# Mutating a nanobody against a Hymenobacter helix-turn-helix protein

The starting design is a 119-residue nanobody, modelled with its three CDR loops against a helix-turn-helix domain-containing protein from Hymenobacter.

Target: MPEIASEISKQRLRLGLTQQETADLSNVSVRLLRELEAGRANPGLRQLKKIADTLNLTLLLVPKTDEATGS

Starting nanobody: QVQLQESGGGLVQAGGSLRLSCAASGSISGIFRMGWYRQAPGKLRELVAAIITNGNTAYADSVKGRFTISRDNAKNTVYLQMNSLKAEDTAVYYCNAKELVRGELYDYWGQGTQVTVSS

Modelled complex:
């Protein structure tokens, strides 16, 4: 949630894109994008993927690799 | 390096149409977004239209329904079809390309082409 919001905002600013342009390119509302970047939205996975695709980000599910604690 | 060459500007009467072209050349494989900006005298440069590699587009509210951006990947060229032109569309129009190379962002700009709409 906060980590995803931060990554979206950071990448958008790095690419020099406004929230309005990013939302238009993603086919989502600018309200959704604003709320997402503010950490207040819980978008569906489809909406998040549209935004990530616009920003040249890949969404990944990564298996946990450490099955033990302490070492 | 990327070079951008605009063409197609000129003088047109209100209600008329123009088509702008922007050809990209050089090391273009990292370009992920191309677009058109415009700047009228005494005003800030504003986004007019953008297109990304998957074909999705964005438009300024002031041009929606009248302007269309498109891309010919074979020619590495983007077009701006401008219909129903108004006096307020008078500006220098600039082509822009954004490229990522090894994670570094590069912005490239054309020299601009004048569009003048007479009433």

Residues are numbered sequentially along each chain, without an antibody numbering scheme. The nanobody's Phe32, Leu100 and Leu105 gather around the target's helical Leu15, while its Arg33 and Lys98 reach the loop residue Leu17. Its Ile52, Asn56 and Ala58 meet the target's Leu25, on another helix.

Every structure and outcome here is computed, and none has been confirmed by experiment. Each design adds one nanobody mutation to the best design so far, called the parent.

## Leu105 to Ile

Leu105, in CDR3, rests against the target's Leu15. Is a change to Ile beneficial, detrimental or neutral?

Prediction: Detrimental.

Ile105 touches the target's Arg14 and Leu15, and the nanobody's Phe32 gains a contact, but its Lys98 and Leu100 lose their nonpolar ones. Branching closer to the backbone may disturb these neighbours.

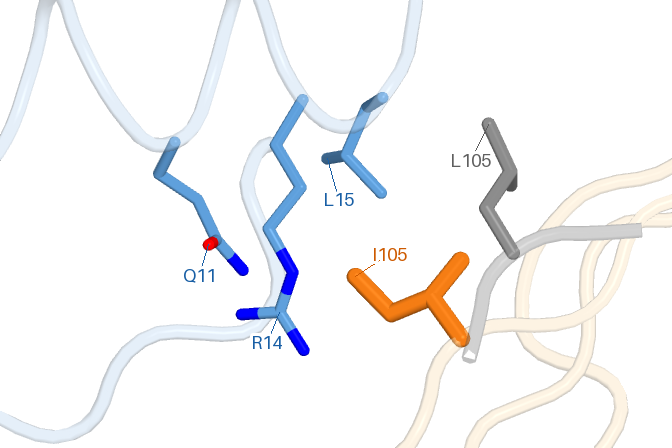
Leu105 to Ile near the target's Gln11, Arg14 and Leu15, with the old side chain gray, the new one orange and target residues blue. In every panel, a dashed line is a polar contact in that particular model; only those that persist from model to model count as bonds in the text.

## Arg33 to Ser

Arg33, in CDR1, lies against the target's Leu17 and forms a salt bridge with Glu21. How does the Ser variant bind compared with the parent?

Prediction: It binds far more weakly.

No reliable pose emerges. Serine is probably too small and polar to cover Leu17.

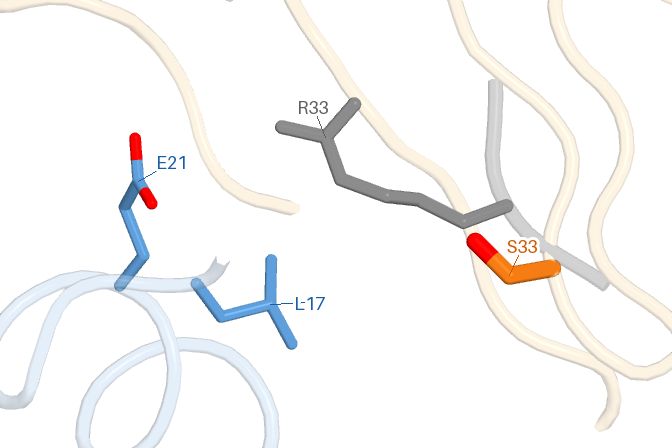
Arg33 to Ser beside the target's Leu17 and Glu21.

## Ile52 to Met

Ile52, in CDR2, sits against the target's Leu25 and Thr54. Does Met improve binding, or is it a liability?

Prediction: It's a serious liability.

Met52 keeps both partners, and the nanobody's Leu100 slips off the target's Asn56. That hardly explains so large a drop, though flexible methionine may fit less snugly than branched isoleucine.

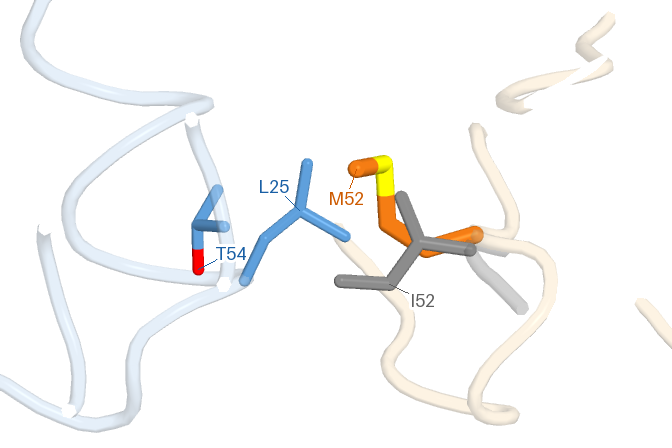
Ile52 to Met beside the target's Leu25 and Thr54.

## Lys98 to Val

Lys98, in CDR3, hydrogen-bonds to the backbone of the target's Leu15 and leans on Leu17. In which direction does Val push binding?

Prediction: Downward.

Val98 only grazes Leu15. The nanobody's Arg33 takes over the backbone bond but gives up its salt bridge, and Leu100 leaves the target's Leu15. Valine seems to lack lysine's reach and polar tip.

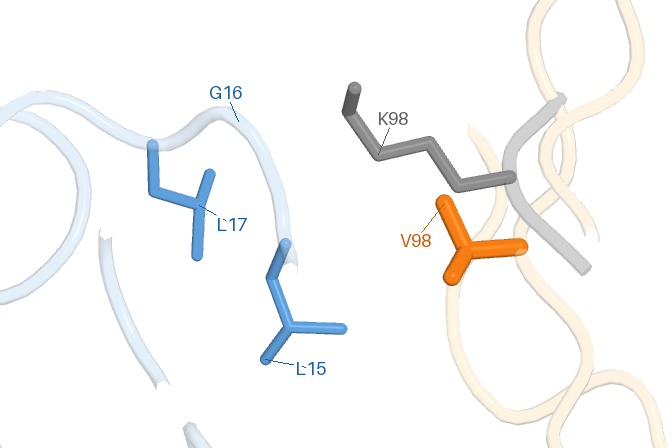
Lys98 to Val near the target's Leu15, Gly16 and Leu17.

## Tyr59 to Glu

Tyr59, in CDR2, just brushes the target's Asp24. Which label suits Glu here: beneficial, detrimental or neutral?

Prediction: Detrimental.

Glu59 finds no lasting partner, the nanobody's Lys98 loses its hydrogen bond, and Leu100 leaves the target's Asn56. A negative charge near the target's acidic Asp24 and Glu21 may unsettle the pose.

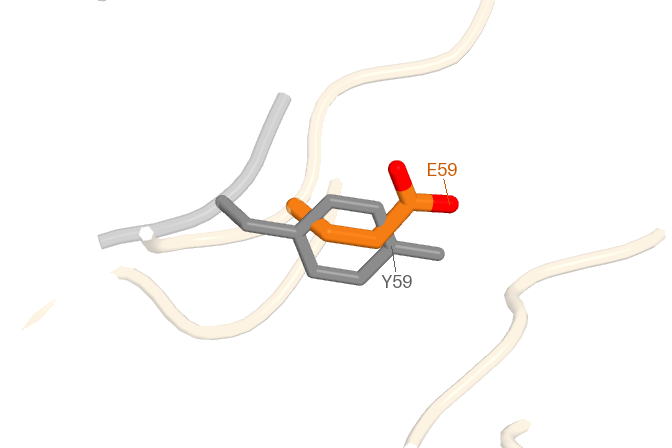
Tyr59 to Glu, with no target residue close enough to draw.

## Leu105 to Gln

Leu105 offers a nonpolar surface to the target's Leu15. How does a design with Gln there compare with the parent?

Prediction: It binds much more weakly.

The complex has no dependable pose. A polar amide is probably a poor partner for leucine, which cannot repay the hydrogen bonds it gives up with water.

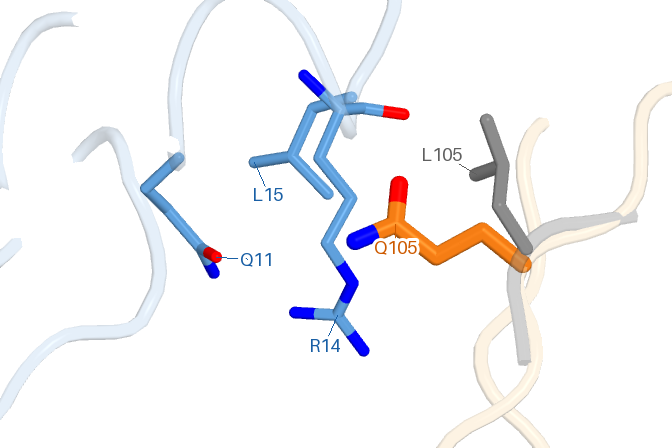
Leu105 to Gln, with the variant laid onto the parent's pose, near the target's Gln11, Arg14 and Leu15.

## Arg33 to Phe

Arg33 touches the target's Leu17 and pairs with the charge of Glu21. Is Phe an improvement or a liability?

Prediction: It improves binding.

Phe33 keeps the Leu17 contact without any salt bridge. The nanobody's Lys98 shifts from Leu17 toward Leu15, Leu100 leaves Leu15, and Phe32 gains the target's Asn56. Nonpolar cover for Leu17 appears to be worth more than the charge pair. This design becomes the parent.

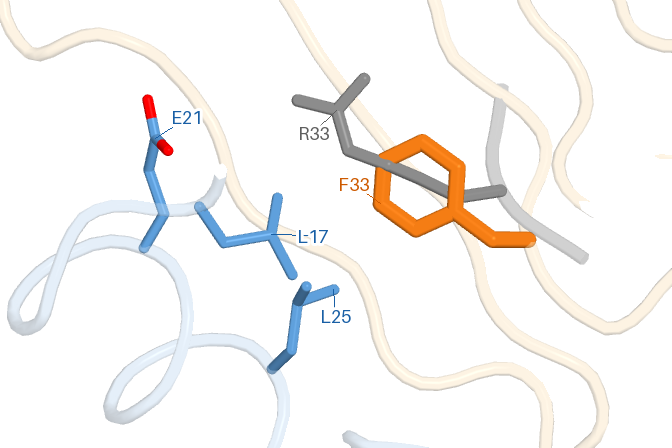
Arg33 to Phe among the target's Leu17, Glu21 and Leu25.

## Ala58 to Met

Ala58, in CDR2, touches the target's Leu25. Which way does Met move binding?

Prediction: Upward.

Met58 stretches across the target's Glu21, Asp24 and Leu25, although the nanobody's Asn56 no longer rests against Leu25. The longer side chain likely covers helix surface that alanine cannot reach. The mutation joins Phe33 in the parent.

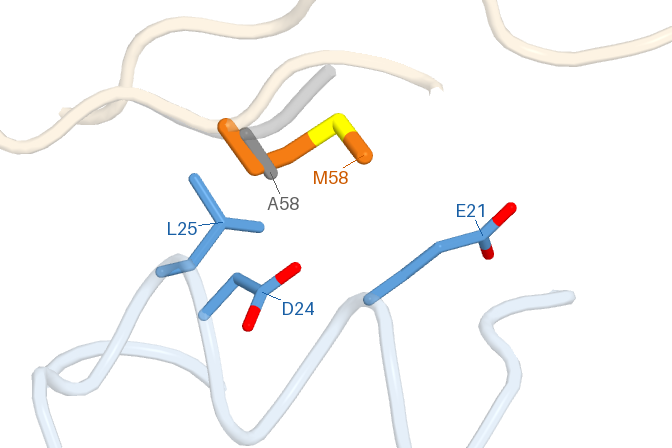
Ala58 to Met beside the target's Glu21, Asp24 and Leu25.

## Lys98 to Ile

Lys98 now lies against the target's Leu15 while hydrogen-bonding to its backbone. Is Ile beneficial, detrimental or neutral?

Prediction: Detrimental.

Ile98 still touches Leu15, but the hydrogen bond goes, as does the contact between the nanobody's Leu100 and the target's Asn56. As with valine, a nonpolar side chain seems unable to replace lysine's amino group.

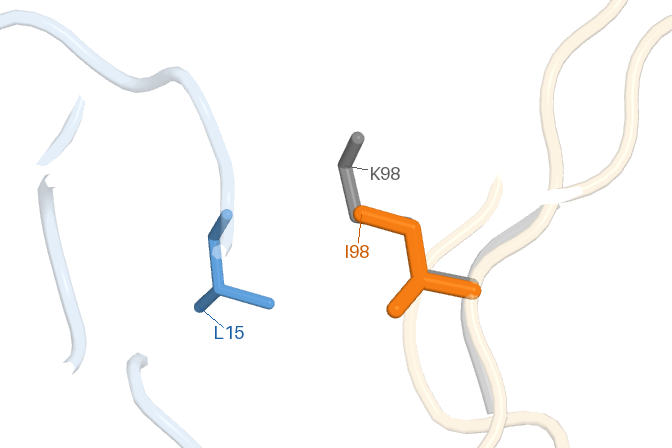
Lys98 to Ile beside the target's Leu15.

## Phe32 to Ile

Phe32, in CDR1, spans the target's Leu15 and Asn56. How does the Ile variant bind relative to the parent?

Prediction: It binds more weakly.

Ile32 holds on to Asn56 but loses Leu15. It is probably too short to bridge them as the ring does.

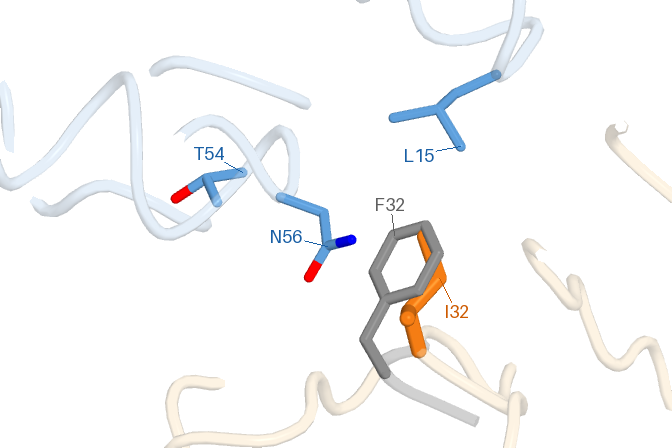
Phe32 to Ile near the target's Leu15, Thr54 and Asn56.

## Leu105 to Gly

In the current parent, Leu105 contacts the target's Arg14 as well as Leu15. Does Gly help binding, or is it a liability?

Prediction: It's a liability.

Gly105 barely reaches Arg14. The nanobody's Lys98 picks up the target's Leu17 and its Leu100 finds Gln11, but these apparently cannot make up for uncovering Leu15.

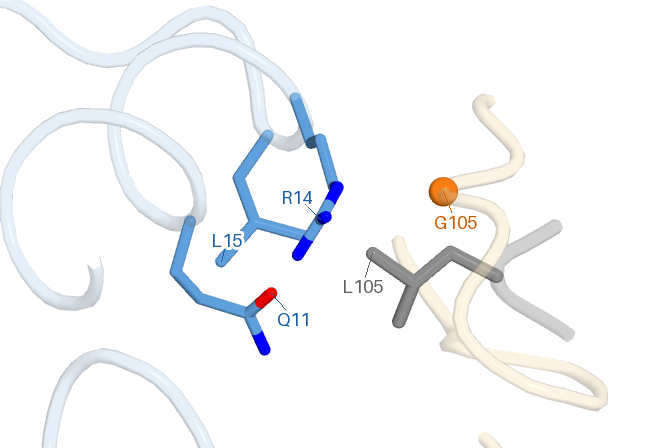
Leu105 to Gly near the target's Gln11, Arg14 and Leu15.

## Lys98 to Arg

Lys98 meets the target's Leu15 through both close contact and a backbone hydrogen bond. Where does Arg push binding?

Prediction: Sharply downward.

Arg98 keeps both interactions, so the contacts don't explain the result. Its bulkier tip may fit poorly, which suggests that a positive charge and a hydrogen bond are not enough here.

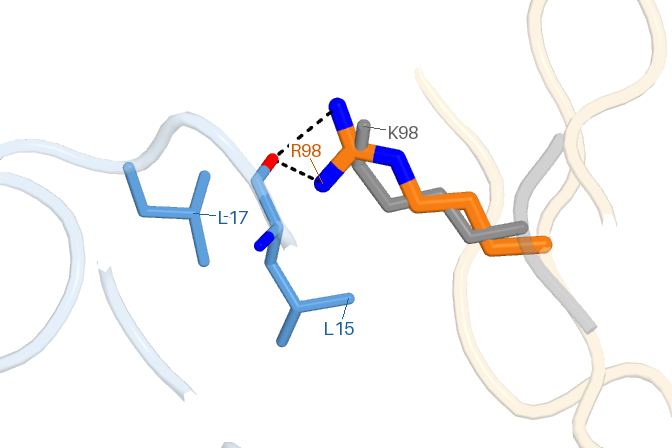
Lys98 to Arg near the target's Leu15 and Leu17.

## Leu100 to Gly

Leu100, in CDR3, rests against the target's Asn56. Would you call Gly beneficial, detrimental or neutral?

Prediction: Beneficial.

Gly100 only skims Asn56, and no new contact accounts for the gain. Removing a bulky side chain beside a polar residue may relieve crowding or let the loop relax. The parent now carries Phe33, Met58 and Gly100.

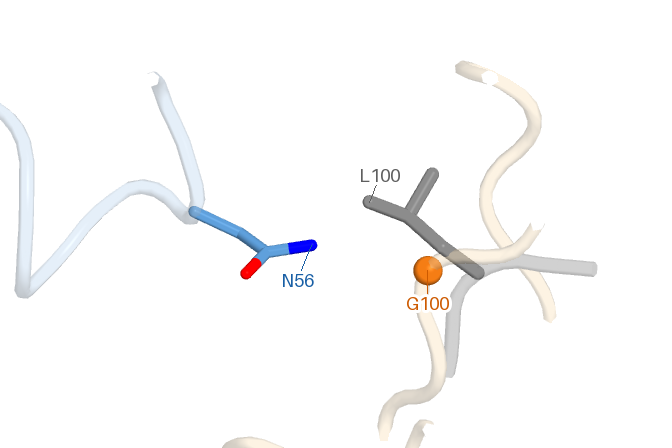
Leu100 to Gly beside the target's Asn56.

## Phe32 to Tyr

Phe32 still bridges the target's Leu15 and Asn56. How does the Tyr variant compare with the parent?

Prediction: It binds less tightly.

Tyr32 touches the same residues, leaving the cause unclear. Its hydroxyl may be costly to tuck into the interface without a hydrogen-bond partner.

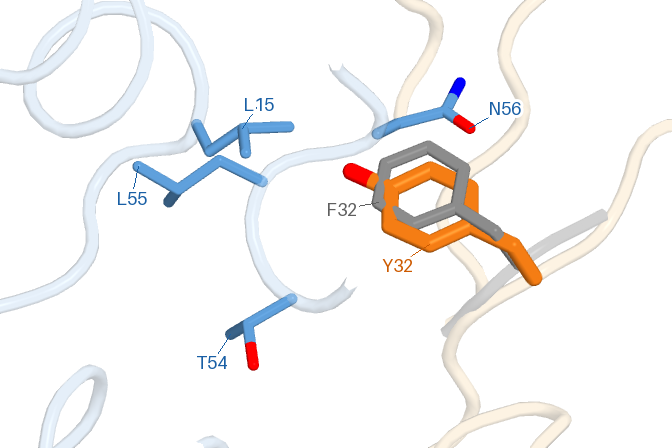
Phe32 to Tyr near the target's Leu15, Thr54, Leu55 and Asn56.

## Phe33 to Arg

Phe33 now touches the target's Leu25 as well as Leu17. Is a return to Arg an improvement or a liability?

Prediction: It's a liability.

Arg33 keeps only Leu17, and the salt bridge does not return. The nanobody's Lys98 loses its hydrogen bond, and its framework residue Leu47 parts from the target's Glu21. A charged group seems ill suited to the space between these leucines.

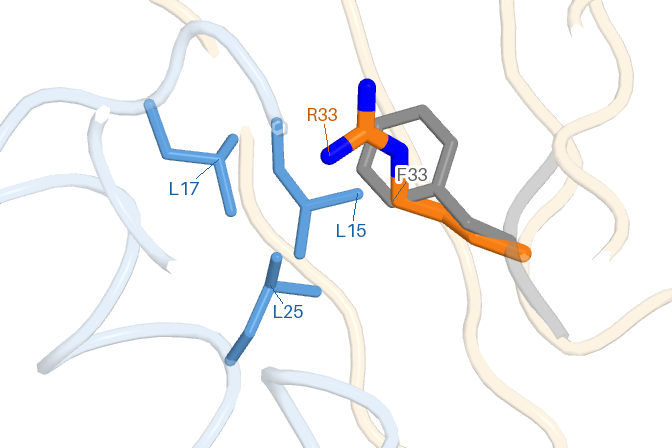
Phe33 to Arg near the target's Leu15, Leu17 and Leu25.

## Phe33 to Met

Phe33 lays its ring against the target's Leu17 and Leu25. In which direction does Met take binding?

Prediction: Nowhere; it stays about the same.

Met33 reaches both leucines, suggesting that nonpolar bulk matters more here than an aromatic ring. The parent keeps Phe33.

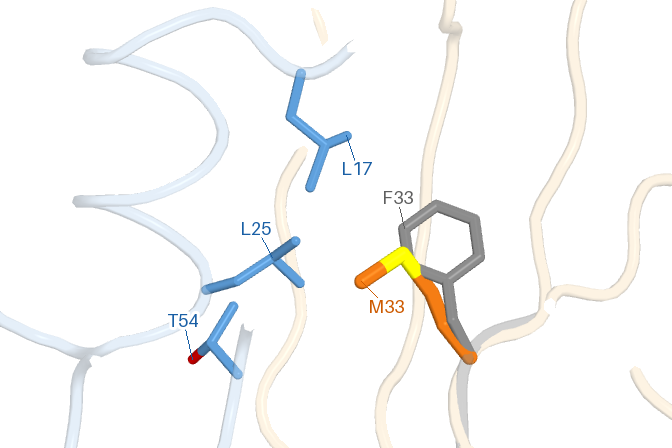
Phe33 to Met near the target's Leu17, Leu25 and Thr54.

## Glu104 to Pro

Glu104, in CDR3, makes only glancing contact with the target's Arg14. Is Pro beneficial, detrimental or neutral?

Prediction: Detrimental.

Pro104 has no persistent contact with the target. Proline may constrain the loop next to the nanobody's Leu105, and it removes a possible weak attraction to Arg14.

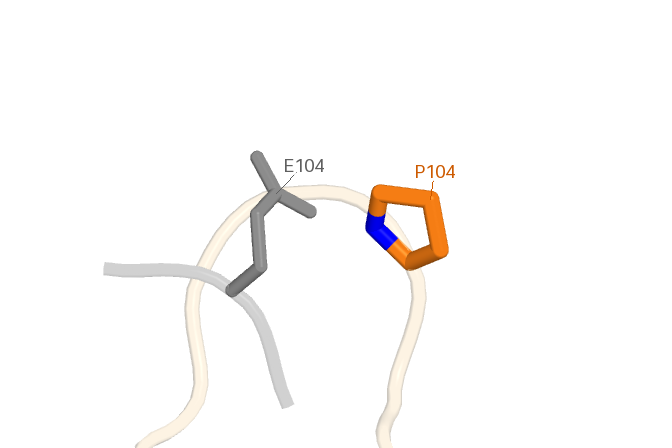
Glu104 to Pro, with the parent laid onto the new pose and no target residue close enough to draw.

## The final design

The best design combines Arg33 to Phe, Ala58 to Met and Leu100 to Gly. It is predicted to bind far better than the starting nanobody, and its interface is modelled with confidence.

Final nanobody: QVQLQESGGGLVQAGGSLRLSCAASGSISGIFFMGWYRQAPGKLRELVAAIITNGNTMYADSVKGRFTISRDNAKNTVYLQMNSLKAEDTAVYYCNAKEGVRGELYDYWGQGTQVTVSS

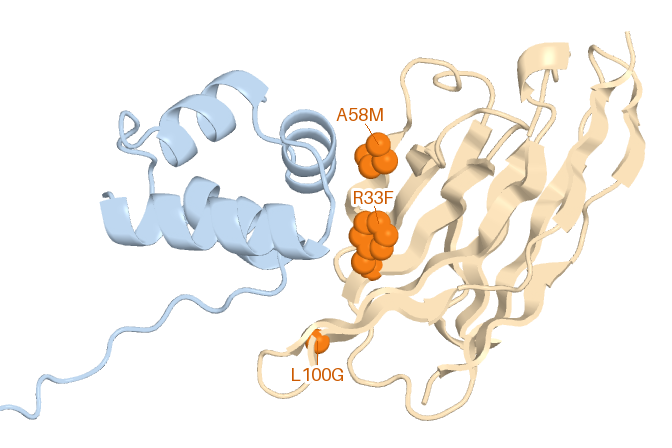
The whole final complex, with the target pale blue, the nanobody pale orange and the side chains that differ from the start as orange spheres.

## What this target wants from a binder

The predictions favor nonpolar cover for the target's Leu15, Leu17 and Leu25. On the nanobody, that means Phe32 and Leu105 at Leu15, Phe or Met at position 33 between Leu17 and Leu25, and Ile52 against Leu25 and Thr54. They also favor the long Met58 along the target's Glu21, Asp24 and Leu25, and glycine over leucine at position 100.

The modelled hydrogen bonds go to the target's backbone, from the nanobody's Lys98 to Leu15 and from its Asn56 to Leu25. Lysine is preferred to every replacement tried at position 98. The nanobody's Asn56 and Leu47, which rests against the target's Glu21, remain untested.

The predictions argue against Ser or Arg at nanobody position 33, Gln or Gly at 105, Ile at 32, Glu at 59 and Pro at 104. Even conservative swaps deserve caution, since Leu105 to Ile, Phe32 to Tyr, Ile52 to Met and Lys98 to Arg are all predicted to weaken binding, the last two severely.